User: The target is nucleoside 2-deoxyribosyltransferase from unclassified Candidatus Saccharibacteria.

Target sequence: MEAKRKLYVGCGLTQAPEGFKDQVEELKDRLREDWDVMEFLGLVAGNEADVYRRDIVENVGGCDAFLGVCDEPSIGLGWELRESIGLGKPTLGVAHVDSKVTRLVLGAPAFNPNFRFRRYENMVEDVPAIVVEEFEVVRNGLLQTTKATFSRDL

Starting minibinder: ELTPVERRALAYLRELKRLGYSPEERRRFAASLLSNVQWYHLSLGDPEGAAASADRFRRRYRRLR

Computed backbone of the complex, before any changes:
Amino acid sequence: MEAKRKLYVGCGLTQAPEGFKDQVEELKDRLREDWDVMEFLGLVAGNEADVYRRDIVENVGGCDAFLGVCDEPSIGLGWELRESIGLGKPTLGVAHVDSKVTRLVLGAPAFNPNFRFRRYENMVEDVPAIVVEEFEVVRNGLLQTTKATFSRDL
Amino acid sequence: ELTPVERRALAYLRELKRLGYSPEERRRFAASLLSNVQWYHLSLGDPEGAAASADRFRRRYRRLR
Repeated sequence: MEAKRKLYVGCGLTQAPEGFKDQVEELKDRLREDWDVMEFLGLVAGNEADVYRRDIVENVGGCDAFLGVCDEPSIGLGWELRESIGLGKPTLGVAHVDSKVTRLVLGAPAFNPNFRFRRYENMVEDVPAIVVEEFEVVRNGLLQTTKATFSRDL
Repeated sequence: ELTPVERRALAYLRELKRLGYSPEERRRFAASLLSNVQWYHLSLGDPEGAAASADRFRRRYRRLR
């Protein structure tokens, strides 16, 4: 069995409604069927620079793909999205159909071919399929040569 | 000539070196970035560009590491 690709999931939780965090954790559990979902370890020890190093340098920089759950505004999530996009990583933002998301994020796909934004009605039921569609469709829509060019051999 | 995404990826690896990451640690990041520079071109519908990007990245990485 090939090693699973690494997925980092970013989410603003500070002002999220009760139960929202549980939904995000359940979503991560569903995604673990296909992905090595990265753990955020930066808040355990160290100073502010260590938090930035673990979150941005190691987790965002080290992931194979990034999923941003954008329902709740978060400066940290915005930083994560921008870094992922800038490094060329497959980047997907999602939010509930009723969530208000800044037009800056919604406009970013027009300028960043590695970034897509999608809406869900039920996070746990819908987002896993959206992740498959958006992170696998490029491979399926481009002939099998993409698998060879996806080699990680340095 | 490197594309912007390739330049960003290589700059990231140089920064990891400056920050004290070992060659082995940096190789893991480089493998992910190699995948990402290819995916970037595939998301533009450009499989030939993806292959060329991978070749350029590998050559530069070997000089960098």

Reply: All structures and binding effects discussed here are predicted by computation, not measured.

User: The first round applies p.Leu19Phe, p.Leu34Gln and p.Asn36Lys to the starting binder, our template. Its Leu19 grazes target Arg53, Leu34 rests against target Arg152 and Leu154, and Asn36 hydrogen-bonds to target Lys89 and the Asp64 backbone. What happens?

Reply: The variant is a much poorer predicted binder, with no reliable pose. Placing lysine beside target Lys89 may cause repulsion, but no replacement is tested alone.

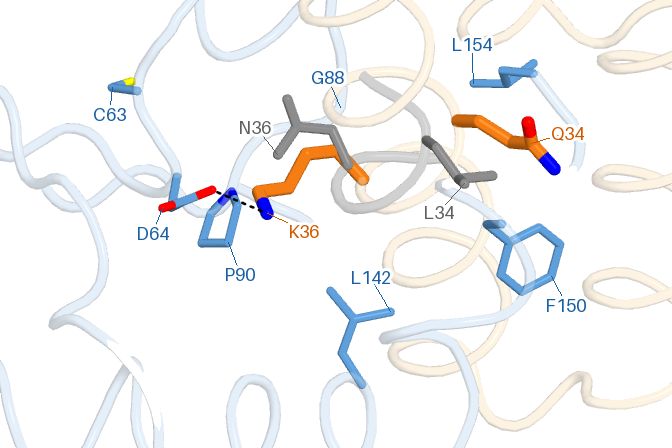
Binder p.Asn36Lys and p.Leu34Gln near target Asp64 and Leu154, with old side chains gray, new ones orange and target residues blue. These views use one predicted model apiece and draw its polar contacts as dashes; only those that persist from model to model count as bonds in the text.

User: What about p.Arg8Leu? Binder Arg8 forms a salt bridge with target Glu83 and touches Gly86 and Leu87.

Reply: This is expected to reduce affinity. The binder's placement becomes uncertain, plausibly because leucine cannot pair with the glutamate's charge.

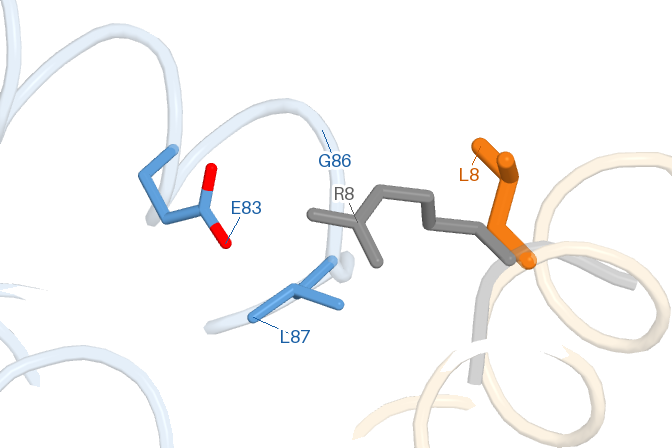
Binder p.Arg8Leu beside target Glu83, Gly86 and Leu87.

User: Next come p.Leu16Trp, p.Arg27Met and p.Ser32Leu. Binder Leu16 brushes target Val57, Arg27 meets target Leu154, and Ser32 hydrogen-bonds to target Asp64, Lys89 and the Cys63 backbone.

Reply: Together they are expected to reduce affinity sharply. No dependable pose emerges. Leucine's side chain cannot make serine's hydrogen bonds, which may contribute.

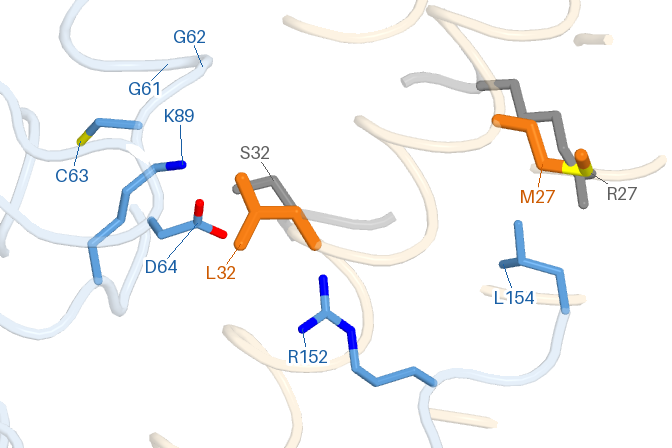
Binder p.Ser32Leu and p.Arg27Met with target Asp64, Lys89 and Leu154.

User: And p.Ser35His, p.Leu42Ile and p.Ser43Thr? Binder Ser35 skims target Phe150 and Arg152, Leu42 contacts target Thr146 and Phe150, and Ser43 touches target Pro113.

Reply: Predicted affinity is about unchanged, so the template stays. Binder His35 leans on target Phe150, Ile42 has no lasting contact, and Thr43 only grazes target Pro113 and Asn114. Elsewhere, binder Asn36 loses its hydrogen bonds, while Val5 reaches target Gly88. Gains and losses may cancel.

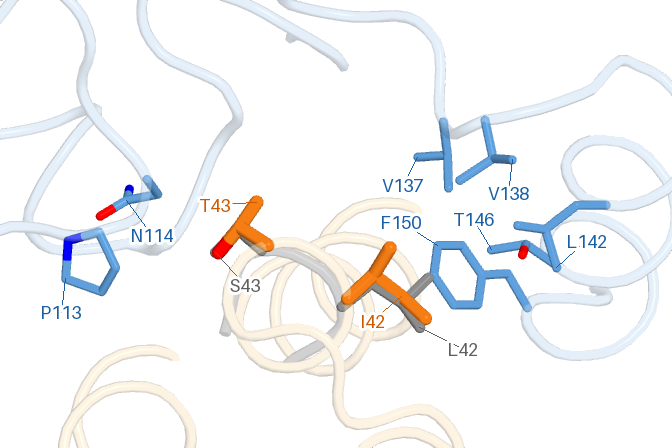
Binder p.Leu42Ile and p.Ser43Thr with target Pro113, Thr146 and Phe150.

User: Binder Ala30 sits against target Leu154. How does p.Ala30Ile fare?

Reply: It gives a poorer predicted binder that cannot be placed reliably. The branched side chain may crowd this spot or suit the helix less well.

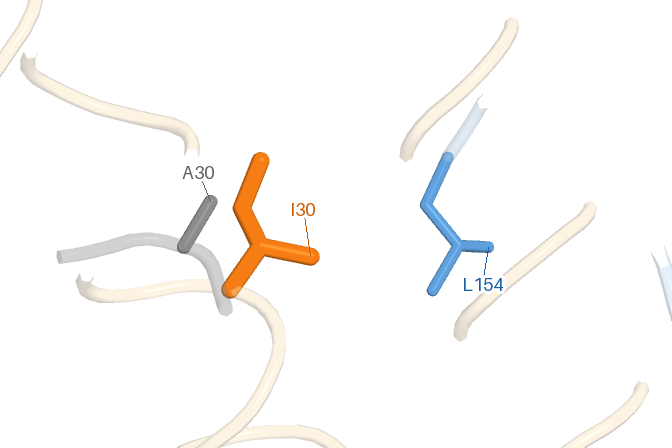
Binder p.Ala30Ile beside target Leu154.

User: Consider p.Tyr21Glu, p.Ser35Thr and p.Tyr40Asn. Binder loop residue Tyr21 hydrogen-bonds to target Arg53 and Glu58, Ser35 skims target Phe150 and Arg152, and Tyr40 covers target Gly88, Pro113 and Asn114.

Reply: The result is a far poorer predicted binder, without a trustworthy pose. Losing both aromatic rings or putting negative charge near target Glu58 could be responsible.

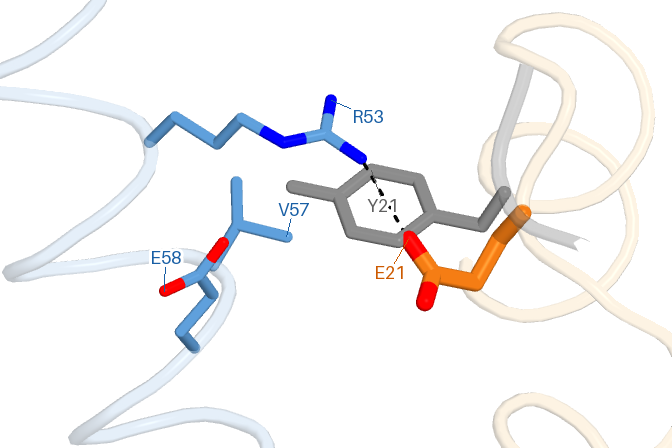
Binder p.Tyr21Glu with target Arg53, Val57 and Glu58.

User: What if p.Arg8Leu accompanies p.Ser32Tyr and p.Leu44Met? Binder Arg8 pairs with target Glu83, Ser32 bonds to target Cys63, Asp64 and Lys89, and Leu44 touches target Pro113.

Reply: That combination is expected to reduce affinity greatly, and its pose is unresolved. Tyrosine may be too bulky for serine's polar niche, compounding the loss of arginine, though methionine could also matter.

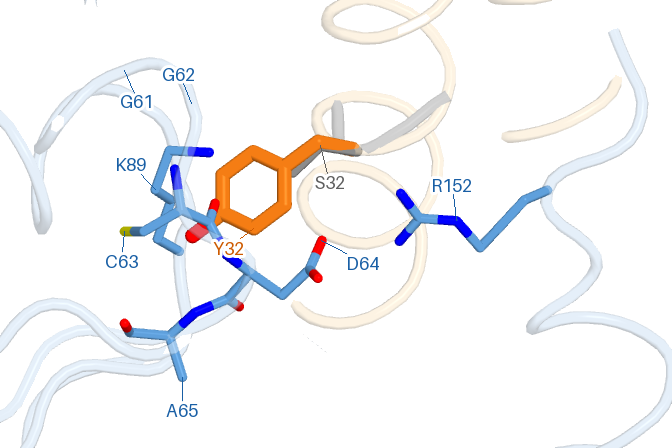
Binder p.Ser32Tyr, overlaid on the template's pose, near target Cys63, Asp64 and Lys89.

User: In the binder's first helix, Tyr12 contacts target Val57, Gly61 and Leu87 and hydrogen-bonds to the Val57 backbone. What does p.Tyr12Phe do?

Reply: It is expected to enhance affinity greatly, and this variant becomes the template. Phe12 keeps the packing without the hydrogen bond, and binder Tyr21 gains contact with target Val57. This largely nonpolar patch probably prefers a plain ring, since burying a hydroxyl can cost more than its bond repays.

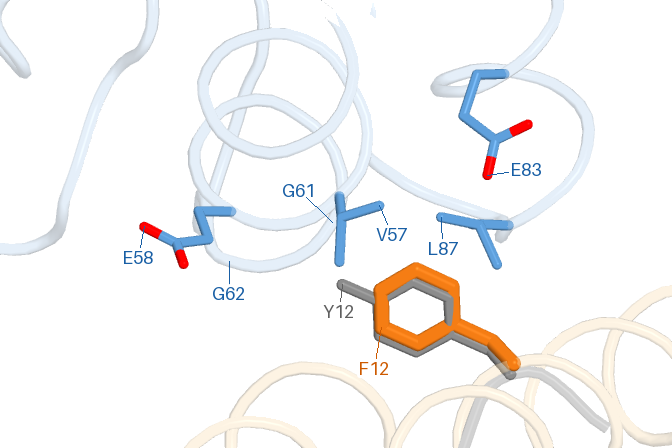
Binder p.Tyr12Phe with target Val57, Gly61 and Leu87.

User: Binder Gly45, in a loop, just reaches target Asn140 and Leu142. What about p.Gly45Ser?

Reply: Predicted binding hardly moves, and the template is retained. Ser45 makes no persistent target contact, suggesting a peripheral position.

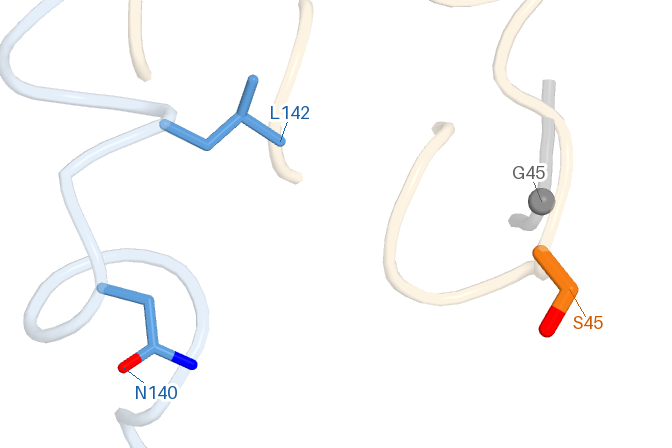
Binder p.Gly45Ser near target Asn140 and Leu142.

User: And p.Val37His, where the binder's valine has no stable target partner?

Reply: This is a poorer predicted binder. His37 hydrogen-bonds to the target's Leu87 backbone, but the pose shifts: binder Ala30 and Leu34 leave target Leu154, while binder Ala31 and Leu34 meet target Phe150. The new bond apparently fails to pay for the rearrangement.

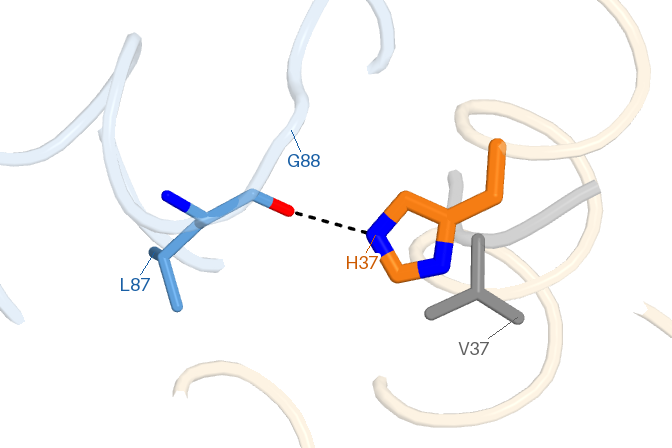
Binder p.Val37His beside target Leu87 and Gly88.

User: Binder Leu16 lightly touches target Val57. How does p.Leu16Phe compare?

Reply: It is expected to reduce affinity strongly. Phe16 settles against target Val57 and Gly61, but binder Tyr21 loses its hold on target Arg53 and Val57, and binder Phe29 leaves target Glu58. A ring here may displace its neighbours, consistent with the round containing p.Leu16Trp.

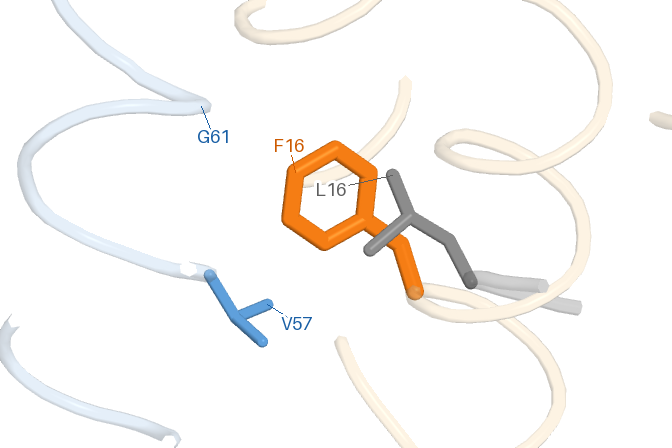
Binder p.Leu16Phe with target Val57 and Gly61.

User: What follows from p.Ala31Gly? Binder Ala31 lies against target Arg152.

Reply: It is a comparable predicted binder and is not carried forward. Gly31 only brushes target Phe150 and Leu154, so the alanine's methyl seems to contribute little.

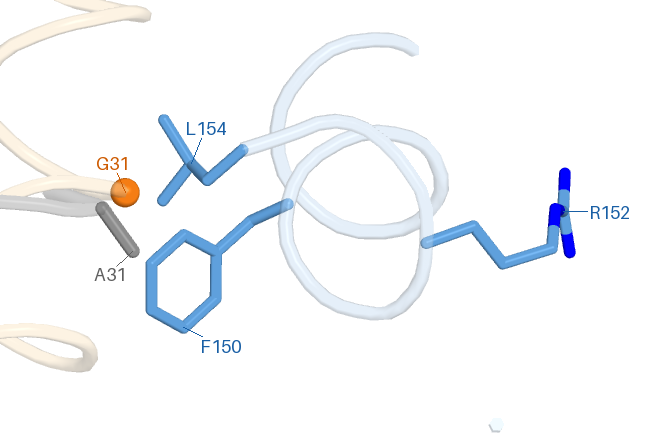
Binder p.Ala31Gly near target Phe150, Arg152 and Leu154.

User: Binder Phe12 rests on target Val57, Gly61 and Leu87. What about p.Phe12Thr?

Reply: A much poorer predicted binder results, with no clear pose. Threonine is probably too small and polar to cover that patch.

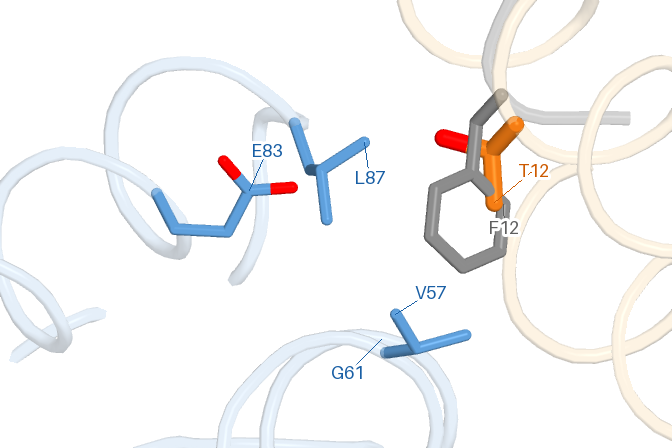
Binder p.Phe12Thr with target Val57, Gly61 and Leu87.

User: And p.Phe12Asn, starting from those same contacts?

Reply: It is expected to reduce affinity, though less severely. Asn12 retains only target Leu87, again suggesting that the ring's reach matters. The contacts do not explain why it fares better than threonine.

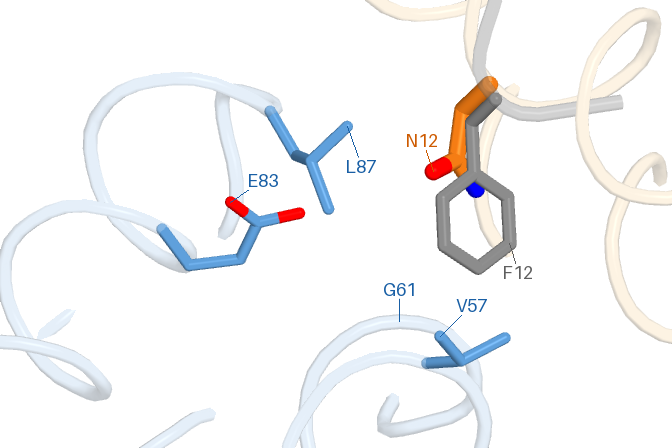
Binder p.Phe12Asn with target Val57, Gly61 and Leu87.

User: In the binder's second helix, Trp39 contacts target Pro90 and Phe150. What does p.Trp39Tyr bring?

Reply: A better predicted binder, which becomes the template and retains Phe12. Tyr39 keeps target Pro90 and trades Phe150 for Asn114, Val137, Val138 and Leu143. The smaller ring may fit this mostly hydrophobic surface better, although binder Ala30 and Tyr40 lose some packing.

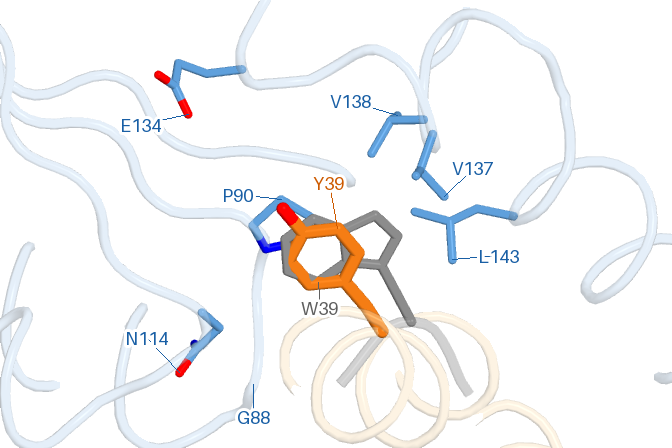
Binder p.Trp39Tyr among target Pro90, Asn114, Val137, Val138 and Leu143.

User: Now take p.Ala31Glu, p.Ser32His and p.Arg65Trp. In this template, Ala31 grazes target Lys147 and Phe150, Ser32 bonds to target Cys63, Asp64 and Lys89, and Arg65 hydrogen-bonds to the target's Leu154 backbone.

Reply: These are expected to reduce affinity. Binder Glu31 meets target Phe150, His32 touches target Gly62 but bonds only to Asp64, and Trp65 finds no lasting partner. The lost hydrogen bonds are a likely cause, though the replacements cannot be separated.

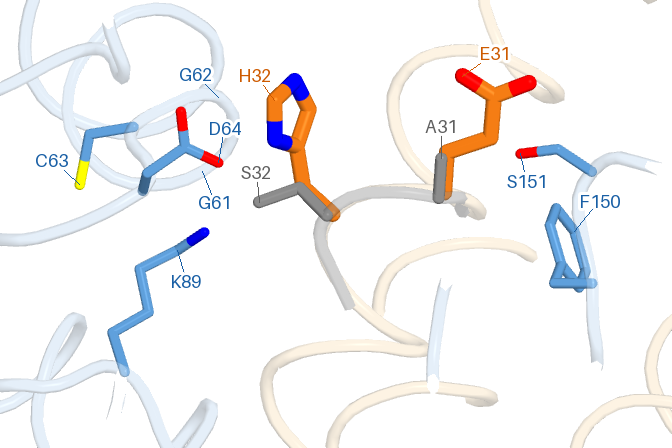
Binder p.Ser32His and p.Ala31Glu with target Gly62, Asp64 and Phe150.

User: How about p.Ser32Asn, p.Leu33Ala and p.Phe57Met? Binder Ser32 has those same partners, Leu33 touches target Leu87, and binder Phe57 touches target Phe150.

Reply: The set is expected to enhance affinity and enters the template. Asn32 preserves serine's hydrogen bonds, while Ala33 and Met57 make no sustained target contact. Binder Tyr39 gains target Lys89, and binder Tyr40 gains target Gly88 and Asn114. Trimming side chains may let the second helix seat better, but no single replacement can be credited.

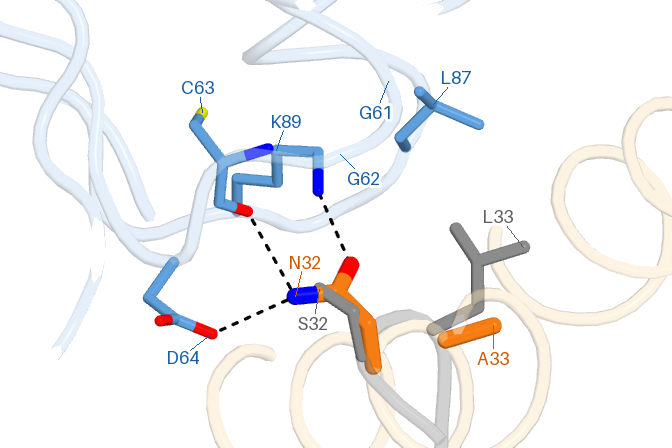
Binder p.Ser32Asn and p.Leu33Ala with target Cys63, Asp64, Leu87 and Lys89.

User: Which design is best overall, and what does this target want?

Reply: The best carries p.Tyr12Phe, p.Ser32Asn, p.Leu33Ala, p.Trp39Tyr and p.Phe57Met. It is a far better predicted binder than the start, with a confidently modelled interface.

Final sequence: ELTPVERRALAFLRELKRLGYSPEERRRFAANALSNVQYYHLSLGDPEGAAASADRMRRRYRRLR

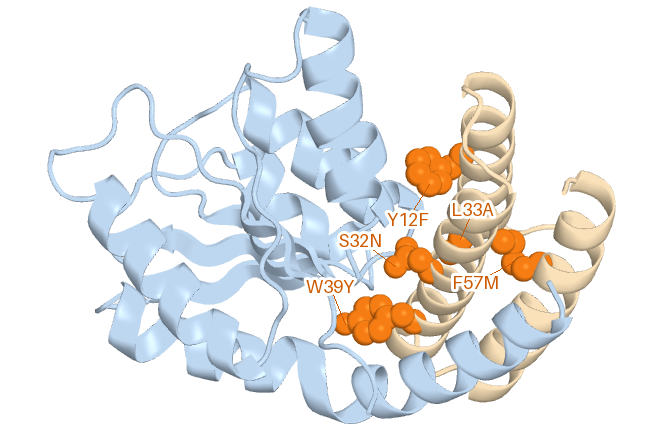
The final complex, with the target pale blue, the binder pale orange and side chains differing from the start as orange spheres.

The predictions favor phenylalanine at binder position 12 against target Val57, Gly61 and Leu87, tyrosine at 39 against target Pro90, and arginine at 8 paired with target Glu83. Single replacements support each choice.

Less directly, combined rounds favor a compact hydrogen-bonding residue, serine or asparagine, at binder position 32, facing target Cys63, Asp64 and Lys89. They also suggest keeping binder Tyr21 beside target Glu58 and binder Tyr40 over target Pro113.

The predictions disfavor small polar residues at binder position 12, leucine at 8, and the bulkier side chains tried at 16, 30 and 37. An added contact may not help if it disturbs those already in place.